# Nanobody variants against an Actinomycetota acyl-CoA synthetase

The nanobody covers two helices of an acyl-CoA synthetase from Actinomycetota, along with neighbouring loops and strands. This surface mixes nonpolar side chains, exposed backbone and charges of both signs.

Target sequence: MHPGRHGGGSHQPGHPPLLRGDRAAARRGIGRALPGVEVRLAEDGEVLVRGGNVSPGYFRDPERTAETIDPDGWLQTGDIGTLDEDGYLTIIDRKKELLITAGGKNVSPANLEGLLKQHPLIGQACVVGDRRPYVAALIVLDAEVAPTWAQHNGLRFSSLADFSREPRVHAEIQQAVDDVNQRVSQVERVKRFVILPDEWTLDGEELTPTLKLKRRVIYQKYGEEIDRLYAPAGG

Starting nanobody: QLQLVESGGGLVQAGGSMRLSCAASRNIIMYELGWHRQAPGKQRELVAKIKSDFPVYADSVKGRFTISRDNTKNTVYLQMNSLKVEDTAVYYCAARSFPTNEEYWGQGTQVTVSS

Predicted complex (target, then binder):
Amino acid sequence: MHPGRHGGGSHQPGHPPLLRGDRAAARRGIGRALPGVEVRLAEDGEVLVRGGNVSPGYFRDPERTAETIDPDGWLQTGDIGTLDEDGYLTIIDRKKELLITAGGKNVSPANLEGLLKQHPLIGQACVVGDRRPYVAALIVLDAEVAPTWAQHNGLRFSSLADFSREPRVHAEIQQAVDDVNQRVSQVERVKRFVILPDEWTLDGEELTPTLKLKRRVIYQKYGEEIDRLYAPAGG
Amino acid sequence: QLQLVESGGGLVQAGGSMRLSCAASRNIIMYELGWHRQAPGKQRELVAKIKSDFPVYADSVKGRFTISRDNTKNTVYLQMNSLKVEDTAVYYCAARSFPTNEEYWGQGTQVTVSS
């Protein structure tokens, strides 16, 4: 038996609390496991389940492409999740959407983006770093929050583009990034970021109609900004 | 999937007050939460949203409306004071997942302000 730890990579016999099946969960994959069902996270955050009575309905998300069982009997769900201190599982990404850094480590962009977007000024975040030496982020300010935030902080607001260059805003986003970096593993840390002058809207090209990031479009459009995040000597 | 259910709508006289509630089916900590409204013949517009503990209001409702959240009850509130006939609309609770950007909407609740 090879129980895993999230981010740790070590074999431990202990397991996280069991997950309840889909019919008991309120959100995609959130819930406590049923008796006789084991749930753990692989080193890369993949949700692994084992047990004879797990309903496949919990993991029958139409977006899944494959499920396999490893030699130790763990069903590899293809989902990336987190476990809270009470043992509830939250599904936050698909394994196929992970970034793989130049050092070979898997990073969930959605997890980092979600943590960053908790800060009021961050309207969108796009985490980058596939095949790069570290993780970095593109930050888009929240156009609905920014004017109010400026007022509360005694700052002038004329446009999102001007505000994205404001040193107080940069300092605030740096603090948000530092706070996120305290909560993640060293390989997941966002080492650099850039605040873009643009707004991403449904009428633009950066989001799907369901507000998902079009990552390939974003990578192509902002290729120069991304490259600068990896430039030597101050990029 | 996150389900959102609004309650508290109805008929109220101008100058009156009303509180809308939105019950979420699960924990709301990783969501941006808000209220939108749609008056007859008009586009849906943002009324208020709250990111973590930071509220933002449309200019038309500043000083009159207050958004709040109770994470222990998975509930979002909209306190509406000094109501005007122009506030008549269907009010929708909305949530957007921070990690996935998925949006969830309630069915809406009618608010009618009579003169």
């Amino acid at each position: 038996m090879h129980p895993g730890r999230h981010g740790g990579g070590s074999h431990q016999p202990g397991h996280p609390p069991l997950l309840r099946g889909d019919r008991a969960a309120a959100r995609r994959g959130i819930g406590r496991a049923l008796p006789g069902v084991e749930v753990r996270l692989a080193e890369d955050g993949e949700v692994l389940v084992r047990g004879g009575n797990v309903s496949p309905g919990y993991f029958r998300d139409p977006e899944r492409t494959a499920e396999t069982i490893d030699p130790d009997g763990w069903l590899q769900t293809g989902d990336i999740g987190t476990l809270d201190e009470d043992g509830y599982l939250t599904i936050i990404d698909r394994k196929k959407e992970l970034l793989i850094t130049a050092g070979g480590k898997n990073v969930s962009p959605a997890n980092l983006e979600g943590l960053l977007k908790q800060h009021p000024l961050i309207g969108q975040a796009c985490v980058v770093g596939d095949r790069r030496p570290y993780v970095a982020a593109l930050i888009v300010l929240d156009a609905e929050v920014a004017p109010t935030w400026a007022q509360h902080n005694g700052l002038r607001f004329s446009s999102l583009a001007d505000f994205s260059r404001e040193p107080r805003v940069h300092a605030e986003i740096q603090q948000a990034v530092d706070d996120v970096n305290q909560r993640v593993s060293q390989v997941e840390r966002v080492k650099r970021f850039v605040i873009l002058p643009d707004e991403w809207t449904l009428d633009g090209e950066e989001l799907t109609p369901t507000l998902k990031l079009k990552r390939r479009v974003i990578y192509q459009k902002y290729g120069e900004e991304i490259d600068r995040l990896y430039a030597p000597a101050g990029g | 999937q996150l389900q959102l259910v609004e309650s508290g709508g109805g008929l109220v006289q101008a100058g009156g007050s009303m509180r809308l509630s939105c019950a979420a089916s699960r924990n709301i900590i990783m969501y941006e939460l808000g209220w939108h409204r749609q008056a007859p013949g008009k586009q849906r517009e943002l009324v208020a949203k709250i990111k973590s503990d930071f509220p933002v209001y449309a200019d038309s409702v500043k000083g009159r409306f207050t958004i709040s959240r109770d994470n222990t009850k998975n509930t979002v509130y909209l306190q509406m004071n000094s109501l005007k006939v122009e506030d008549t609309a269907v009010y929708y609770c909305a949530a957007r997942s921070f990690p996935t950007n998925e949006e969830y909407w309630g069915q809406g609740t009618q608010v009618t302000v009579s003169s």

All structures and outcomes here are computed predictions, and none has been tested in the laboratory. Numbering is sequential along each chain and follows no antibody scheme.

In the starting model, CDR1 and CDR3 meet the target helix carrying G114, K117 and Q118, and CDR3 also reaches target Q124, L211 and K212. CDR2 lies over the target's P120 loop and its V145–H152 helix, next to the acidic D142 and E144.

## F98L

Swapping phenylalanine for leucine in CDR3 gives a predicted gain over the start. Both residues rest against target G114, K117 and Q118 and hydrogen bond to K117 through their own backbone. Nearby, binder K51 gives up its links to target D142 and the P120 backbone, gaining contact with K117 and a bond to its backbone. Binder R96 also comes near K117, a like charge. The smaller leucine may let both loops settle better on the helix. This variant becomes the running best.

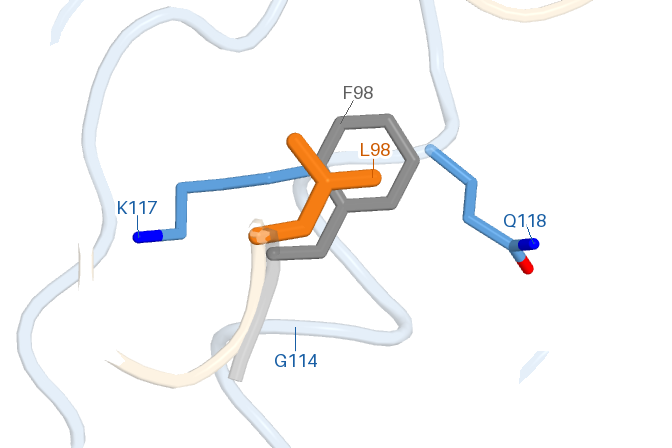
F98L beside target G114, K117 and Q118, with the old side chain gray, the new one orange and target residues blue. Throughout, dashed lines are the polar contacts of just the one model drawn; a bond that most other predictions lack is treated as absent in the text.

## L98V

Valine at the same position scores far below the running best. Leucine covers target G114, K117 and Q118, whereas this variant cannot be placed reliably. Valine is shorter and branches next to the backbone, so it may fail to reach the helix. Leucine stays.

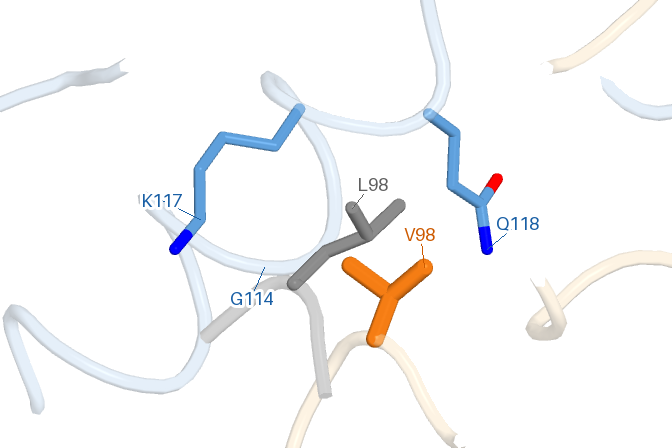
L98V with target G114, K117 and Q118.

## P99A

P99A, in CDR3, brings a large predicted loss and is dropped. Proline sits against target G114, where the lack of a side chain exposes the helix backbone. Alanine only grazes target A110 and G114, although that small change in contact does not explain so large a loss.

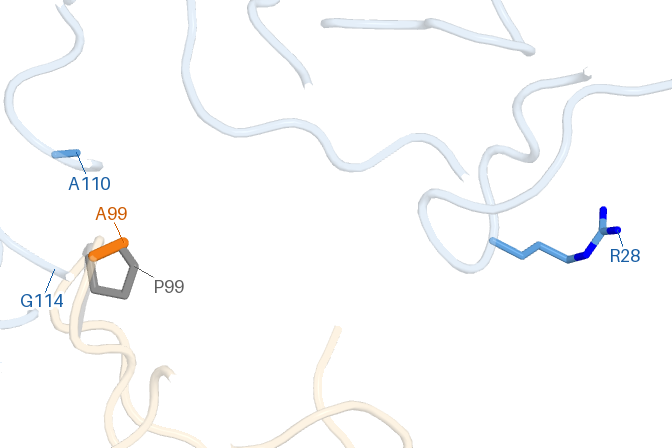
P99A with target R28, A110 and G114.

## S52Y

With tyrosine replacing serine in CDR2, the design scores far below the running best. Serine hydrogen bonds to the backbone of target Q118, and the variant has no dependable binding mode. A site where a short hydroxyl reaches the backbone probably lacks room for a ring. Serine is retained.

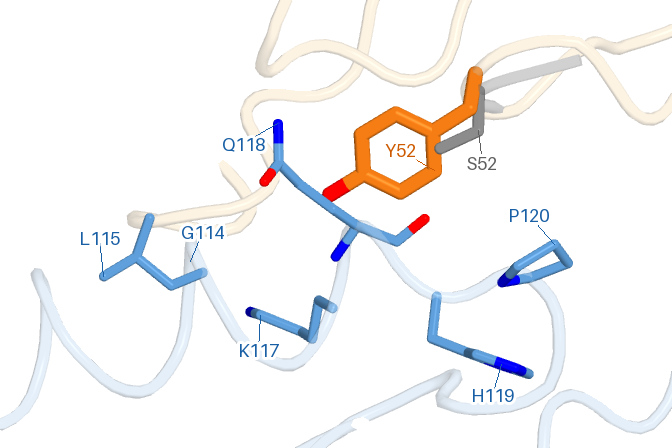
S52Y laid onto the earlier design's pose, with target G114, L115, K117, Q118, H119 and P120.

## V56W

The CDR2 swap V56W scores about level with the running best. Tryptophan keeps valine's contacts with target E144 and V145 and adds a hydrogen bond to the E144 backbone. However, the binder shifts and its K49 no longer rests against E144, so the effects may cancel. The swap is not carried forward.

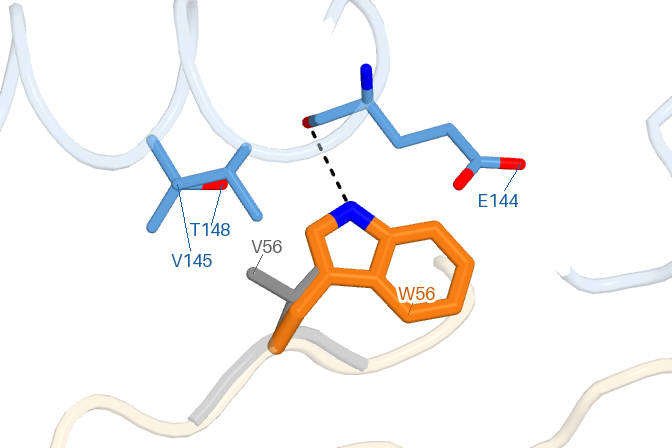
V56W with target E144, V145 and T148, the old binder laid onto the new pose.

## P99D

Aspartate at binder position 99 leaves the prediction essentially unchanged, and proline stays. Proline's contact with target G114 gives way to glancing contacts with A110, N111 and G114, while binder R96 is no longer close to target K117. Less repulsion might offset the lost packing, which would distinguish aspartate from alanine.

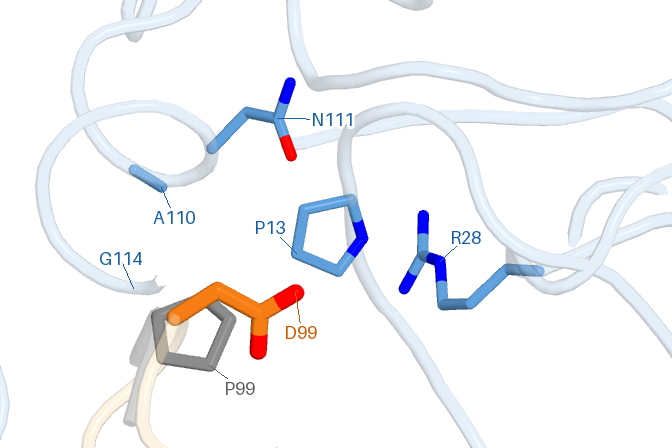
P99D with target P13, R28, A110, N111 and G114.

## I29H

Histidine in place of isoleucine in CDR1 scores above the running best. Either residue merely brushes target Q118. The binder shifts on the target, but the contacts do not explain the gain. The running best is now F98L+I29H.

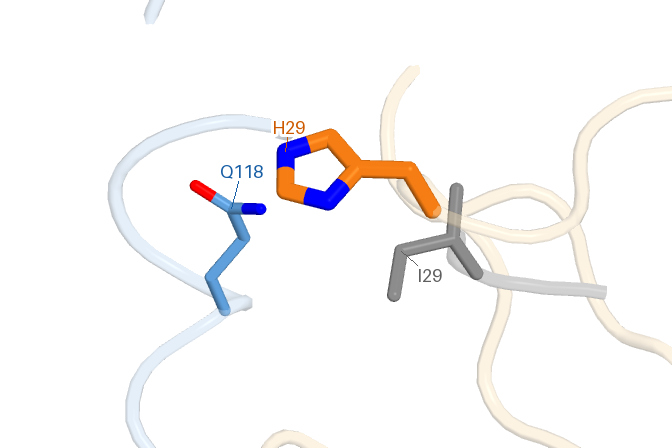
I29H with target Q118.

## P55Y

P55Y, in CDR2, gives a predicted loss and is set aside. Neither residue makes more than marginal contact with target T148, so the cost is probably indirect. As the binder moves, its M30 loses packing with target L115, its K49 loses packing with E144, and its K51 loses the bond to the K117 backbone. New contacts, including a salt bridge from K51 to target D142, apparently do not compensate.

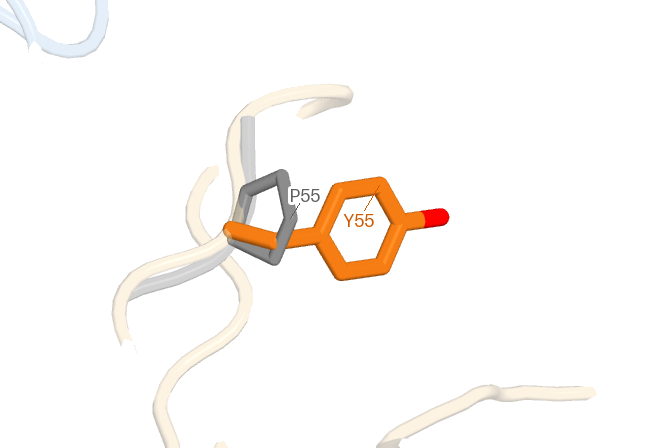
P55Y, with no target residue near enough to be drawn.

## N101L

A large predicted loss follows from N101L in CDR3. Asparagine hydrogen bonds to target K117, Q124 and the L211 backbone. Leucine is similar in size, but its side chain can make none of these bonds, which may be why the variant finds no convincing placement. Asparagine stays.

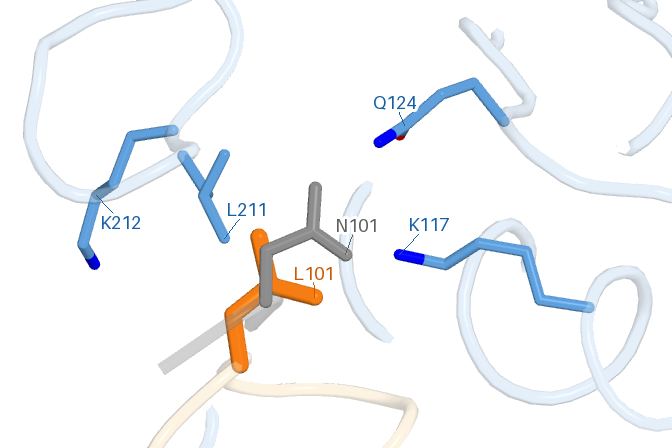
N101L with target K117, Q124, L211 and K212.

## L98D

Aspartate at binder position 98 falls far below the running best and is rejected. Leucine's fit against target G114, K117 and Q118 gives way to an uncertain model of the complex. Despite the nearby lysine, the site seems to need nonpolar bulk, and burying a carboxylate is generally costly.

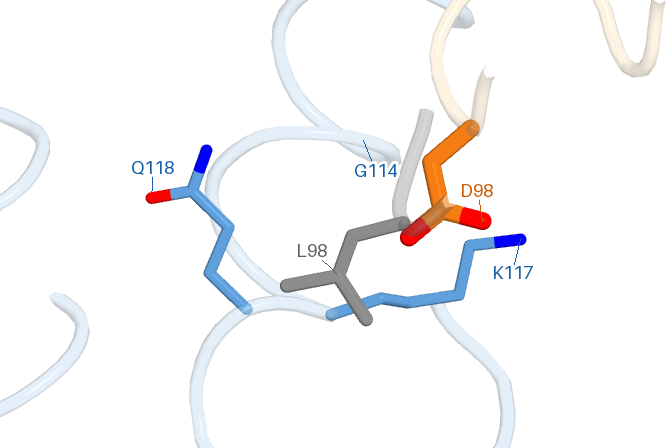
L98D with target G114, K117 and Q118.

## K51H

The CDR2 swap K51H produces a large predicted loss. Lysine lies along target K117, Q118 and P120 and hydrogen bonds to the backbones of K117 and I122. With histidine, the binder's position is unresolved. The shorter, mostly neutral ring probably cannot replace an ammonium group reaching two carbonyls. Lysine is kept.

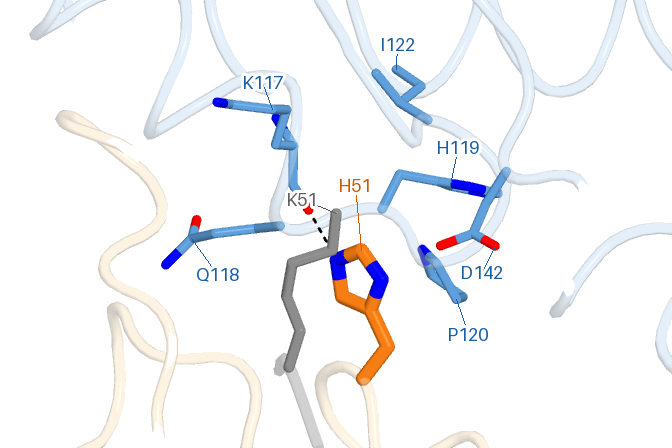
K51H with target K117, Q118, H119, P120, I122 and D142.

## P99G

Glycine at binder position 99 scores below the running best and is not kept. It only skims target A110 and G114, the binder shifts, and binder N101 loses its bond to target Q124. Losing proline's packing and rigidity may contribute, but the contacts do not explain why alanine fares worse than glycine.

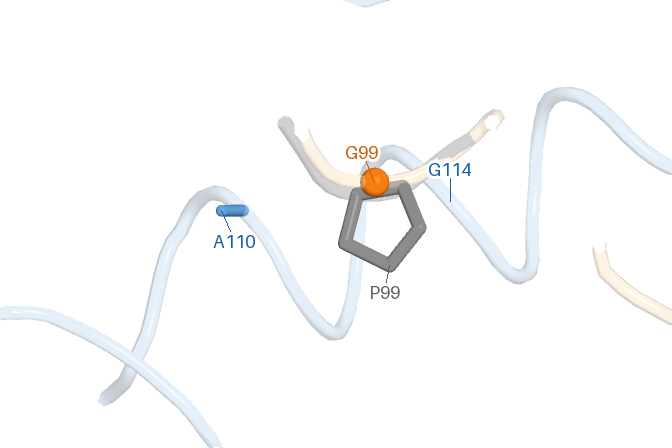
P99G with target A110 and G114.

## N101D

Turning this CDR3 amide into an acid gives a predicted loss. In a shifted pose, aspartate still touches target L211 and forms a salt bridge with K117, but lacks the bonds to Q124 and the L211 backbone. Together with N101L, this suggests that the site prefers a side chain able to both donate and accept hydrogen bonds. Asparagine remains.

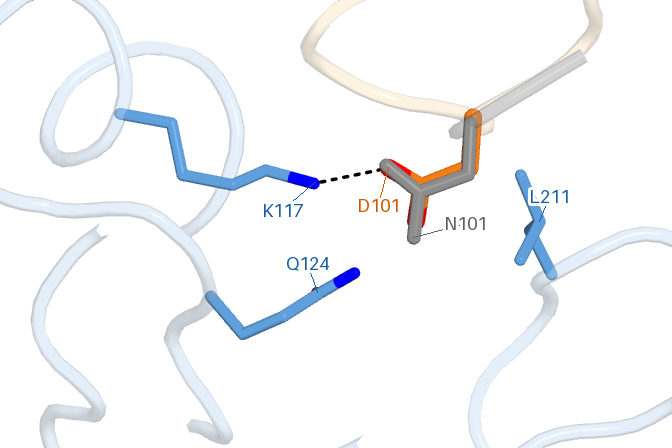
N101D with target K117, Q124 and L211.

## L98Q

L98Q scores far below the running best, so leucine stays. Glutamine keeps the contacts with target G114, K117 and Q118 and even adds a bond to the K117 backbone. Yet the binder moves: its M30 leaves target L115, its K51 trades K117 for links to P120 and D142, and its E32 approaches the like-charged target E144. As with phenylalanine, the lower ranking may reflect K51 sitting away from K117.

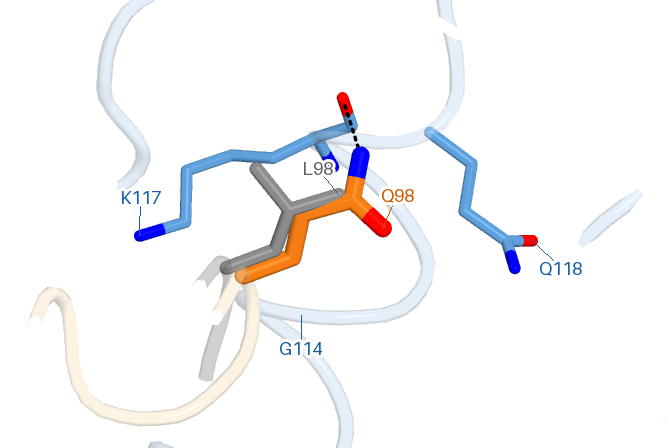
L98Q with target G114, K117 and Q118.

## F54L

Replacing this CDR2 phenylalanine with leucine causes a large predicted loss. The ring spans target P120, V145, T148, W149 and H152, while leucine, in a shifted pose, reaches only P120 and W149. A broad aromatic face seems necessary to bridge the loop and helix. Phenylalanine is retained.

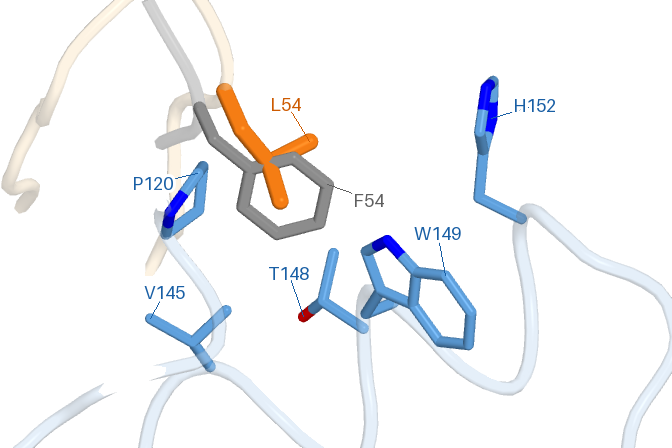
F54L with target P120, V145, T148, W149 and H152.

## F98L+I29H

The best design overall carries F98L+I29H. It scores far above the start, and its interface is predicted with confidence.

Final nanobody: QLQLVESGGGLVQAGGSMRLSCAASRNIHMYELGWHRQAPGKQRELVAKIKSDFPVYADSVKGRFTISRDNTKNTVYLQMNSLKVEDTAVYYCAARSLPTNEEYWGQGTQVTVSS

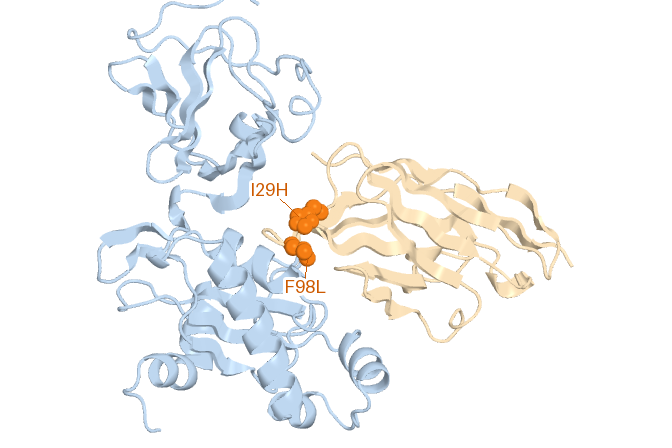
The final complex, with the target pale blue, the binder pale orange and the side chains changed by F98L+I29H as orange spheres.

## What this target wants from a binder

The predictions favor an interface carried by binder positions 51, 54, 98 and 101. Lysine at 51 reaches the backbone of target K117 and I122, and phenylalanine at 54 covers the patch around target P120 and W149. Position 98 suits a medium-sized nonpolar residue, with leucine ahead of the aromatic, shorter and polar alternatives tried. Asparagine at 101 links target K117, Q124 and L211.

Around this core, the models favor a small serine at binder position 52, proline at 55 and histidine at 29. Position 56 tolerates tryptophan and position 99 tolerates aspartate, neither with a predicted gain.

The predictions argue against tyrosine at 52 or 55, alanine or glycine at 99, and shorter side chains at 51 or 54. They also caution against choosing a swap for one extra hydrogen bond or salt bridge, since the binder can shift and give up contacts it already has.